Substitutions in a nanobody against a phage tail assembly chaperone

The target was a phage tail assembly chaperone from Pseudomonadota: MNYKSLLKPNSAPTEIPALGQKVFVRRLSSTELDDYLKAIDRETDNDKLNVLGIELFLGALVNEDGSKPKKTDLPTVAELLAVHAPGDLKEAVMDVQRNSYGTLETARKN

The starting nanobody, numbered sequentially along its chain, was: QVQLQESGGGLVQAGGSLRLSCAASGNTSSIYLMGWYRQAPGKEREFVAAIQRKGFAFYADSVKGRFTISRDNAKNTVYLQMNSLKPEDTAVYYCASNVGRYWGQGTQVTVSS

The predicted pose of the binder on its target:
């Protein structure tokens, strides 16, 4: 048995509503969430905090089959900021985080 | 090295309220996220709520509008105010830090109809 197969992501993408449409998101890894949480904890500039959040959201987007979207199929942070209200962007950023929290299958402490 | 200690569980009638507490000790500077998960008998542990160090809160859809998570940074303590409790909220509630890297022992919440 080659246990390096455990490095393959094994969760199907989740379809969620975001920014007026249905999108597919993957679960963020423990490292990705940890790095994001550390980065926002250090940052005090609200504009930079917004960019970090939108980058997290964009990084969570996948195609329906779980493959990485082409760069040309993704909007930029600036394009999203130009079109969407701050509250809607914050909700999308929160939803990709919650998707990674709310379906954890963590082994029991016991 | 983080220890989490829950308190505040108990028996309550449907429609009632409880407030859970979770005090963190040890290397608390490494904690960026604290939250609550719950587990009913025969079911998988599910997410309830979490709060980031800067105060941003996240909720499962099933508890949104009824539960409020808050934190007291001076005490390294998070609270879960549970209002309008339903029998379906009956579970062991676990405090967790950093998406389940550390867990508390759990506290029983029982909501009678």
């Amino acid at each position: 048995m080659n246990y390096k197969s455990l490095l393959k992501p094994n969760s199907a993408p989740t379809e969620i509503p975001a920014l007026g449409q249905k999108v597919f998101v993957r679960r963020l890894s423990s490292t990705e969430l940890d790095d994001y949480l550390k980065a926002i904890d250090r940052e005090t500039d609200n504009d930079k905090l917004n960019v970090l959040g939108i980058e997290l959201f964009l990084g969570a987007l996948v195609n329906e089959d779980g493959s990485k979207p082409k760069k040309t199929d993704l909007p930029t942070v600036a394009e999203l900021l130009a079109v969407h209200a701050p509250g809607d962007l914050k909700e999308a950023v929160m939803d990709v985080q919650r998707n990674s929290y709310g379906t954890l299958e963590t082994a029991r402490k016991n | 090295q983080v220890q989490l200690q829950e308190s505040g569980g108990g028996l309550v009638q449907a429609g009632g309220s409880l407030r859970l507490s979770c005090a963190a000790s040890g290397n608390t500077s490494s904690i960026y996220l604290m939250g609550w998960y719950r587990q009913a008998p025969g079911k998988e542990r599910e997410f309830v709520a979490a709060i980031q160090r800067k105060g941003f809160a996240f909720y499962a859809d099933s508890v949104k509008g009824r539960f409020t998570i808050s934190r007291d940074n001076a005490k390294n303590t998070v609270y879960l105010q549970m209002n309008s409790l339903k029998p379906e909220d009956t579970a062991v509630y676990y405090c967790a830090s950093n998406v389940g890297r550390y867990w508390g022992q759990g506290t029983q919440v029982t909501v009678s109809s």

Every structure and outcome here came from computational prediction, and none from an assay.

The first variant changed the nanobody's tyrosine 59 to arginine, in CDR2, where the ring only grazed the target's Arg98. This was predicted to be damaging, and no reliable binding arrangement emerged. A positive charge near Arg98 may have been unwelcome.

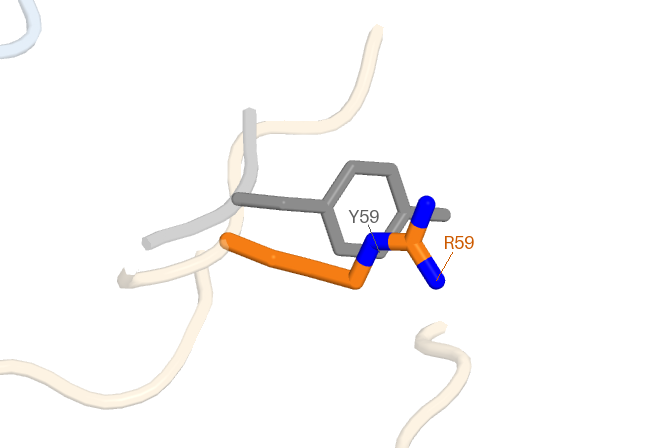
Tyrosine 59 to arginine, with no target residue near enough to draw; close-ups show old side chains in gray, new ones in orange and target residues in blue. The close-ups each come from a single predicted structure, whose polar contacts are dashed; the discussion ignores those that don't recur across predictions.

Changing alanine 57 to glycine removed a CDR2 methyl group that brushed the target's Met94. The predicted loss was large, and the nanobody could not be placed with confidence. So faint a contact hardly explained it; glycine may have loosened the backbone.

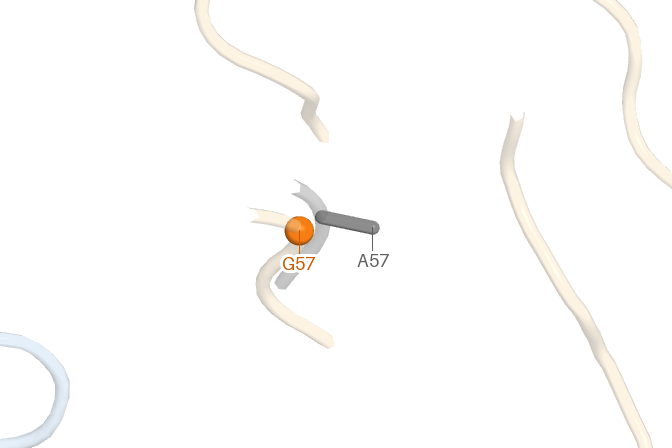
Alanine 57 to glycine, with no target residue near enough to draw.

Next came phenylalanine 56 to valine, at a CDR2 position that had no consistent contact with the target. It was predicted to be advantageous and became the working design. Valine rested against the target's Met94, suggesting that a compact, branched hydrophobic group could settle where the ring had not.

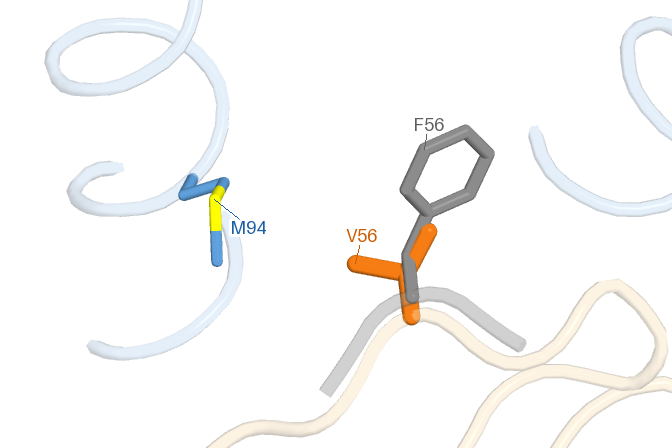
Phenylalanine 56 to valine, with the target's Met94.

Substituting glutamine 52 to tyrosine replaced a CDR2 side chain that lay against the target's Leu37 and hydrogen-bonded to its Gln97. The result was a predicted loss. The nanobody bound in a different orientation, with tyrosine against the target's Ile40 and Leu49 and hydrogen-bonded to Lys90. The ring was probably too bulky for the original site.

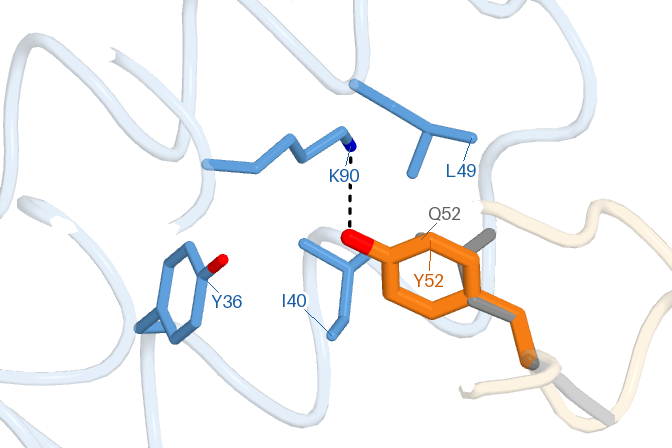
Glutamine 52 to tyrosine, with the old binder laid onto the new pose and the target's Tyr36, Ile40, Leu49 and Lys90.

Another CDR2 variant took lysine 54 to glycine. The lysine had leaned on the target's Asp41 and hydrogen-bonded to the backbone of Ile40 and Glu43. Its removal was predicted to be severely damaging. Glycine kept no stable contact, and the lysine had probably served as an anchor, since an amino group suits the exposed carbonyls where a helix ends.

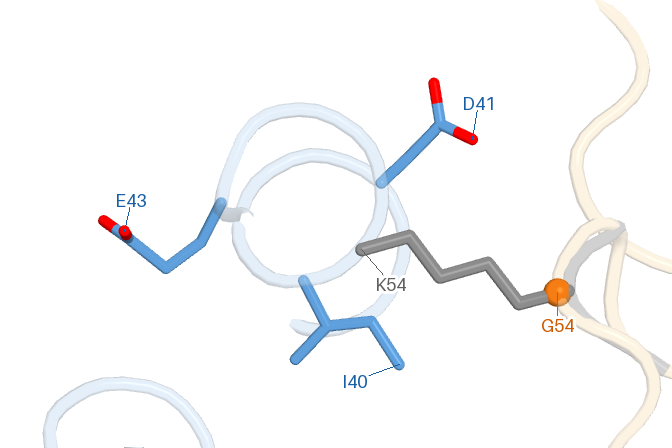
Lysine 54 to glycine, with the target's Ile40, Asp41 and Glu43.

With phenylalanine 58 to leucine, CDR2 gave up a ring lying across the target's Met94, Gln97 and Tyr101. This was predicted to be tolerated, and the working design stayed as it was. Leucine kept Met94 and Tyr101 and traded Gln97 for Arg98. The nanobody's Gln52 lost both its contacts and its Tyr37 lost a hydrogen bond to the target's Tyr101 backbone, while its Tyr32 and Glu44 gained bonds to the target's Asp34 and Thr103, respectively. These changes may have offset one another.

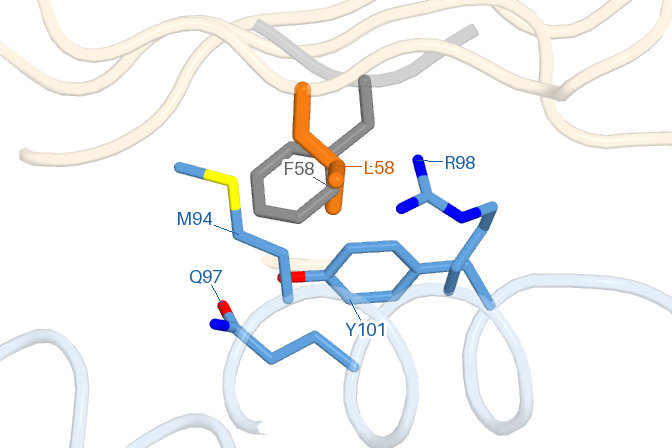
Phenylalanine 58 to leucine, with the target's Met94, Gln97, Arg98 and Tyr101.

The same ring was replaced in phenylalanine 58 to glutamate, which brought a large predicted loss. Of the three target partners only Met94 remained, although the nanobody's Tyr37 now pressed against the target's Tyr101. A carboxylate was probably a poor cover for this largely nonpolar patch.

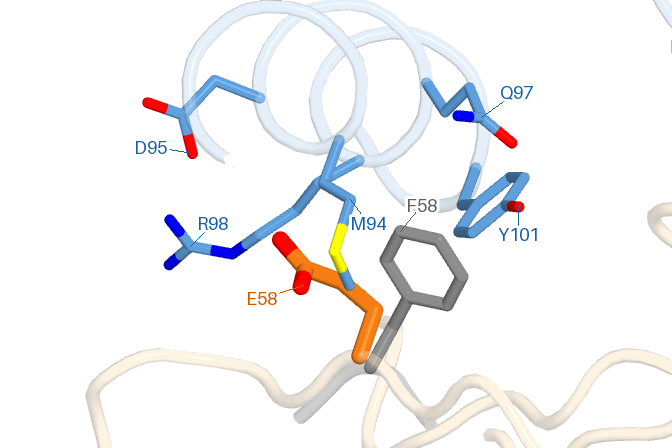
Phenylalanine 58 to glutamate, with the target's Met94, Asp95, Gln97, Arg98 and Tyr101.

In CDR1, tyrosine 32 to glutamate replaced a ring spanning the target's Leu37, Lys38 and Asp41. It was predicted to be highly damaging. Glutamate still touched Leu37 but sat close to the like charge of Asp41; the nanobody shifted, and its Arg53 stopped packing against that aspartate. Repulsion and the missing ring probably both contributed.

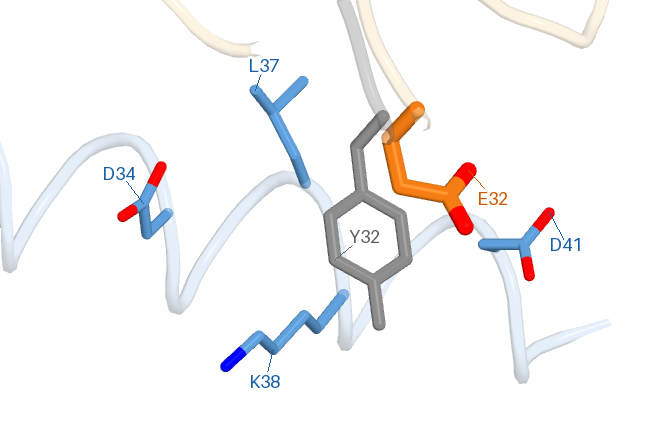
Tyrosine 32 to glutamate, with the target's Asp34, Leu37, Lys38 and Asp41.

Alanine 57 to threonine enlarged the side chain that skimmed the target's Met94. The prediction was essentially unchanged, and alanine was kept. Threonine made the same marginal contact, consistent with a side chain here mattering more for backbone shape than for touching the target.

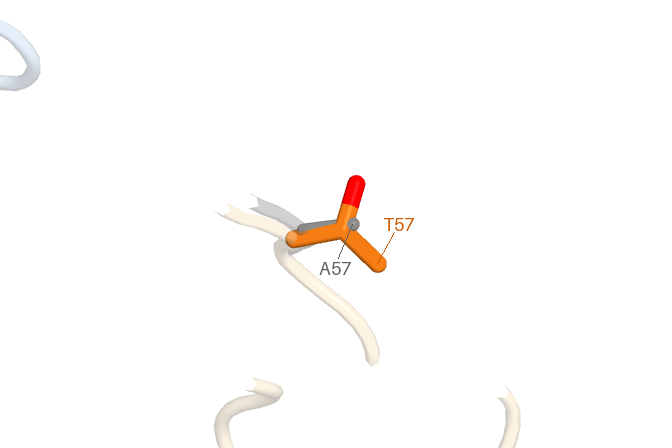
Alanine 57 to threonine, with no target residue near enough to draw.

Tyrosine 32 to phenylalanine removed only the hydroxyl from the ring on the target's Leu37, Lys38 and Asp41. This was predicted to be tolerated, with no gain to carry forward. All three contacts survived, so the aromatic face seemed to be the useful part.

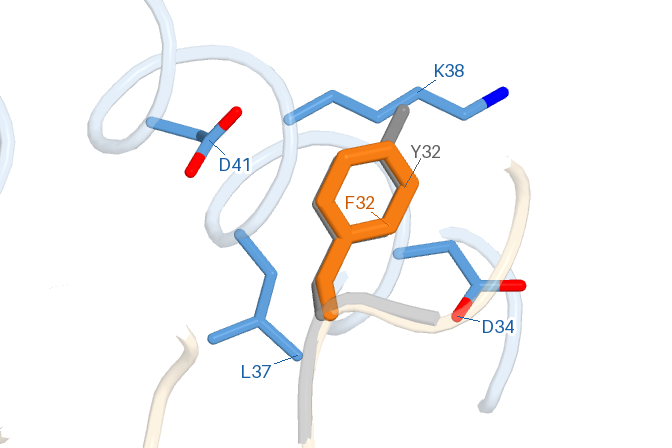
Tyrosine 32 to phenylalanine, with the target's Asp34, Leu37, Lys38 and Asp41.

Phenylalanine 58 to tryptophan enlarged the ring that met the target's Met94, Gln97 and Tyr101. A heavy predicted loss followed, with no dependable model of the complex. The indole may have needed more room than the patch offered.

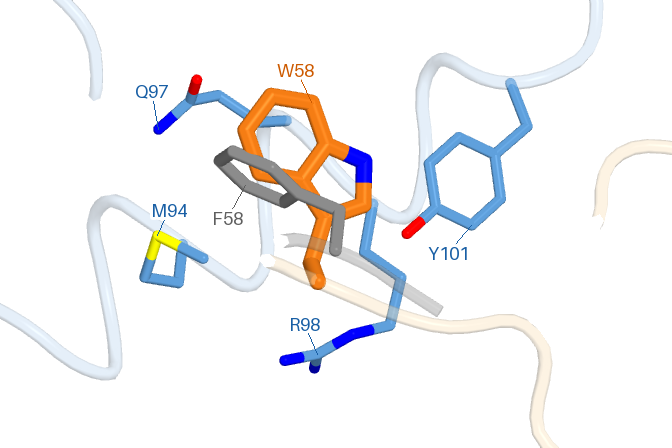
Phenylalanine 58 to tryptophan, with the target's Met94, Gln97, Arg98 and Tyr101.

Tyrosine 59 to glycine removed the side chain at the fringe of the target's Arg98, and was predicted to be damaging. The glycine backbone hydrogen-bonded to Arg98, and the nanobody's Tyr32 and Val99 picked up the target's Asp34 and Leu33, respectively. However, the nanobody's Tyr37 and Gln52 lost their hydrogen bonds to the target. As arginine had also fared poorly, the position may have needed hydrophobic bulk to support CDR2.

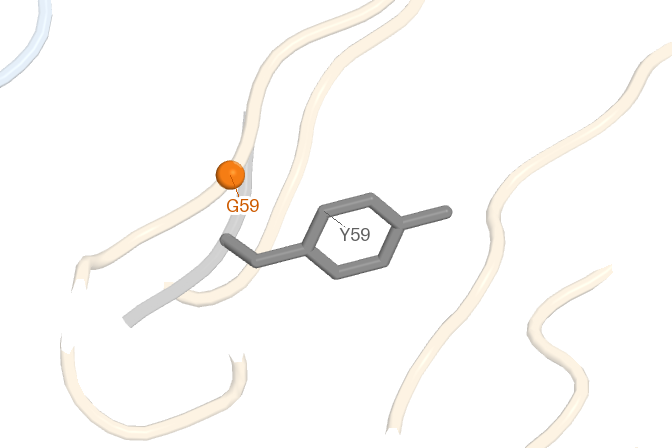
Tyrosine 59 to glycine, with no target residue near enough to draw.

Tyrosine 59 to leucine put an aliphatic group at that same glancing contact with the target's Arg98. It was predicted to be neutral, and tyrosine stayed. Leucine likewise only grazed Arg98, while the nanobody's Phe58 gained a contact with it. Hydrophobic bulk apparently sufficed without a ring.

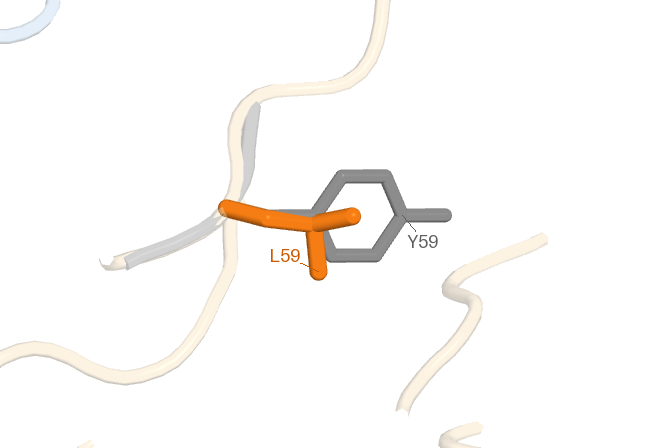
Tyrosine 59 to leucine, with no target residue near enough to draw.

Glutamine 52 to glutamate added a charge to the side chain touching the target's Leu37 and bonded to its Gln97. This gave a predicted gain and joined Val56 in the working design. Both contacts persisted, and the nanobody's Val99, in CDR3, now reached the target's Leu33. Glutamate preserved the shape that tyrosine had not, and may have accepted the hydrogen bond more strongly, though the contacts alone did not settle the reason.

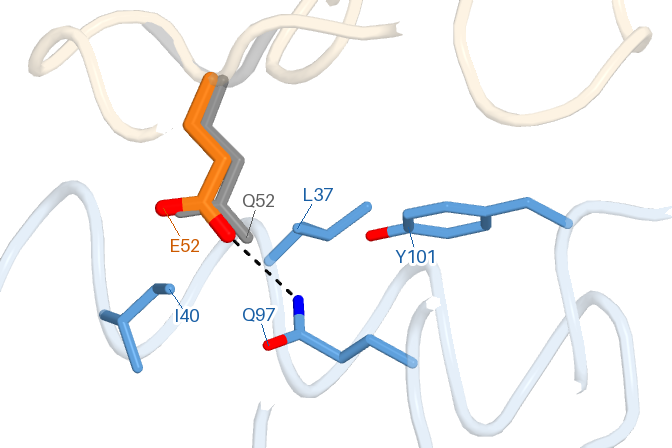
Glutamine 52 to glutamate, with the target's Leu37, Ile40, Gln97 and Tyr101.

The nanobody's leucine 33 to tryptophan altered a CDR1 residue nestled against the target's Leu37 and Tyr101. The substitution was predicted to be very damaging, leaving the binding mode uncertain. The larger side chain probably could not fit between those two residues.

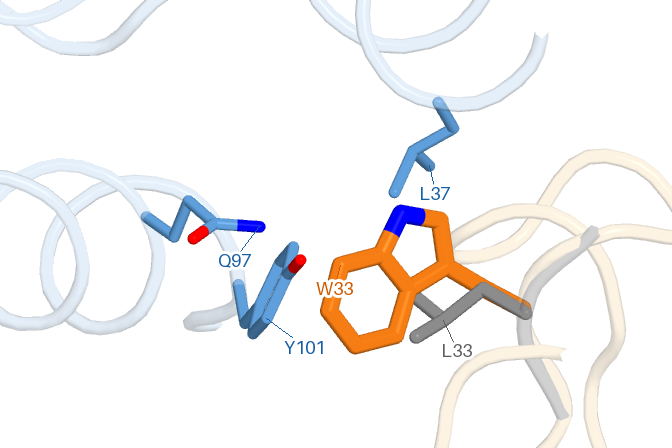
Leucine 33 to tryptophan, laid onto the earlier design's pose, with the target's Leu37, Gln97 and Tyr101.

Phenylalanine 58 to arginine put a long cation in place of the ring on the target's Met94, Gln97 and Tyr101. The predicted loss was steep, and no convincing complex formed. With glutamate also disfavored, the patch seemed to reject charge of either sign.

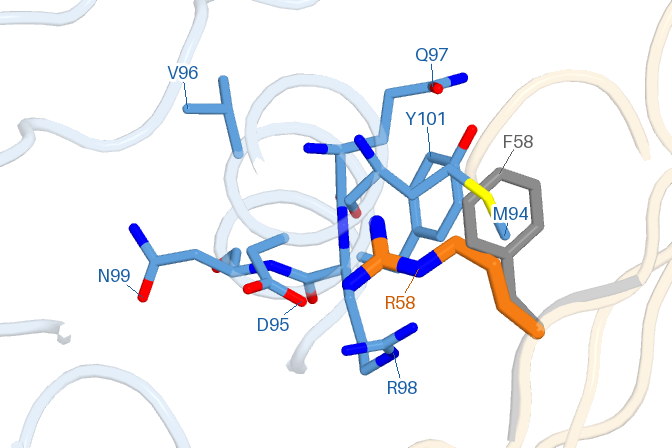
Phenylalanine 58 to arginine, laid onto the earlier design's pose, with target residues including Met94, Gln97, Arg98 and Tyr101.

Tyrosine 32 to aspartate exchanged the ring on the target's Leu37, Lys38 and Asp41 for a short acid. This was predicted to be strongly damaging, and the nanobody found no well-defined position. Like glutamate, aspartate presumably sacrificed packing while bringing negative charge toward Asp41.

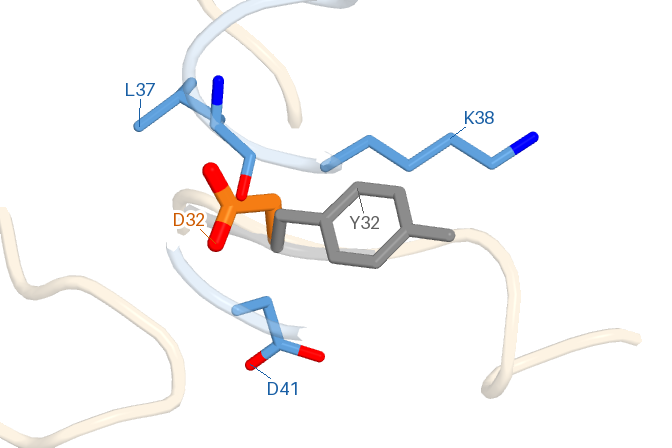
Tyrosine 32 to aspartate, laid onto the earlier design's pose, with the target's Leu37, Lys38 and Asp41.

Phenylalanine 58 to leucine was tried again, now alongside Glu52, with the ring still on the target's Met94, Gln97 and Tyr101. This time it was a predicted loss. Leucine again touched Met94, Arg98 and Tyr101, and the nanobody's Lys64 gained a salt bridge to the target's Glu91. But the nanobody's Tyr37 lost its backbone hydrogen bond to Tyr101, and its Glu44 lost contact with the target's Glu105 and a salt bridge to Arg108. Leucine's adequacy seemed to depend on the surrounding interface.

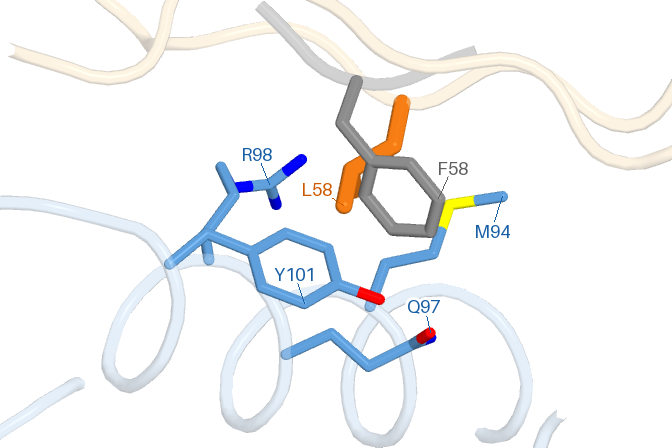
Phenylalanine 58 to leucine, with the target's Met94, Gln97, Arg98 and Tyr101.

The best design carried phenylalanine 56 to valine and glutamine 52 to glutamate, a large predicted gain over the start, with an interface modelled at moderate confidence: QVQLQESGGGLVQAGGSLRLSCAASGNTSSIYLMGWYRQAPGKEREFVAAIERKGVAFYADSVKGRFTISRDNAKNTVYLQMNSLKPEDTAVYYCASNVGRYWGQGTQVTVSS

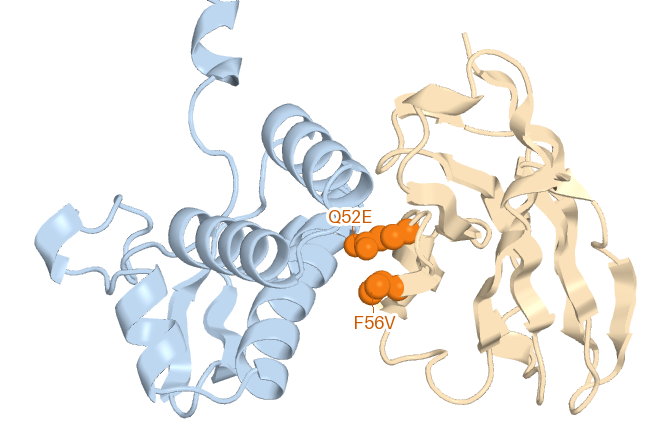
The final complex, with the target in pale blue, the nanobody in pale orange and the side chains that differ from the start as orange spheres.

Overall, the predictions favored closely fitted hydrophobic groups on the target's helices. In the nanobody, that meant tyrosine or phenylalanine at 32 across the target's Leu37, Lys38 and Asp41, leucine at 33 against Leu37 and Tyr101, valine at 56 on Met94, and phenylalanine at 58 over Met94, Gln97 and Tyr101. Among polar contacts, they favored glutamate at 52 for the target's Gln97 and lysine at 54 for the backbone around Ile40 to Glu43. Salt bridges from the nanobody's Arg53, Arg101 and Glu44 to the target's Asp41, Asp34 and Arg108, respectively, completed the modelled interface, although those positions were never varied.

At the nanobody's margin, the predictions accepted alanine or threonine at 57 and tyrosine or leucine at 59. They disfavored acids at 32, either charge at 58, arginine at 59, oversized rings at 33, 52 and 58, and glycine at 54, 57 or 59.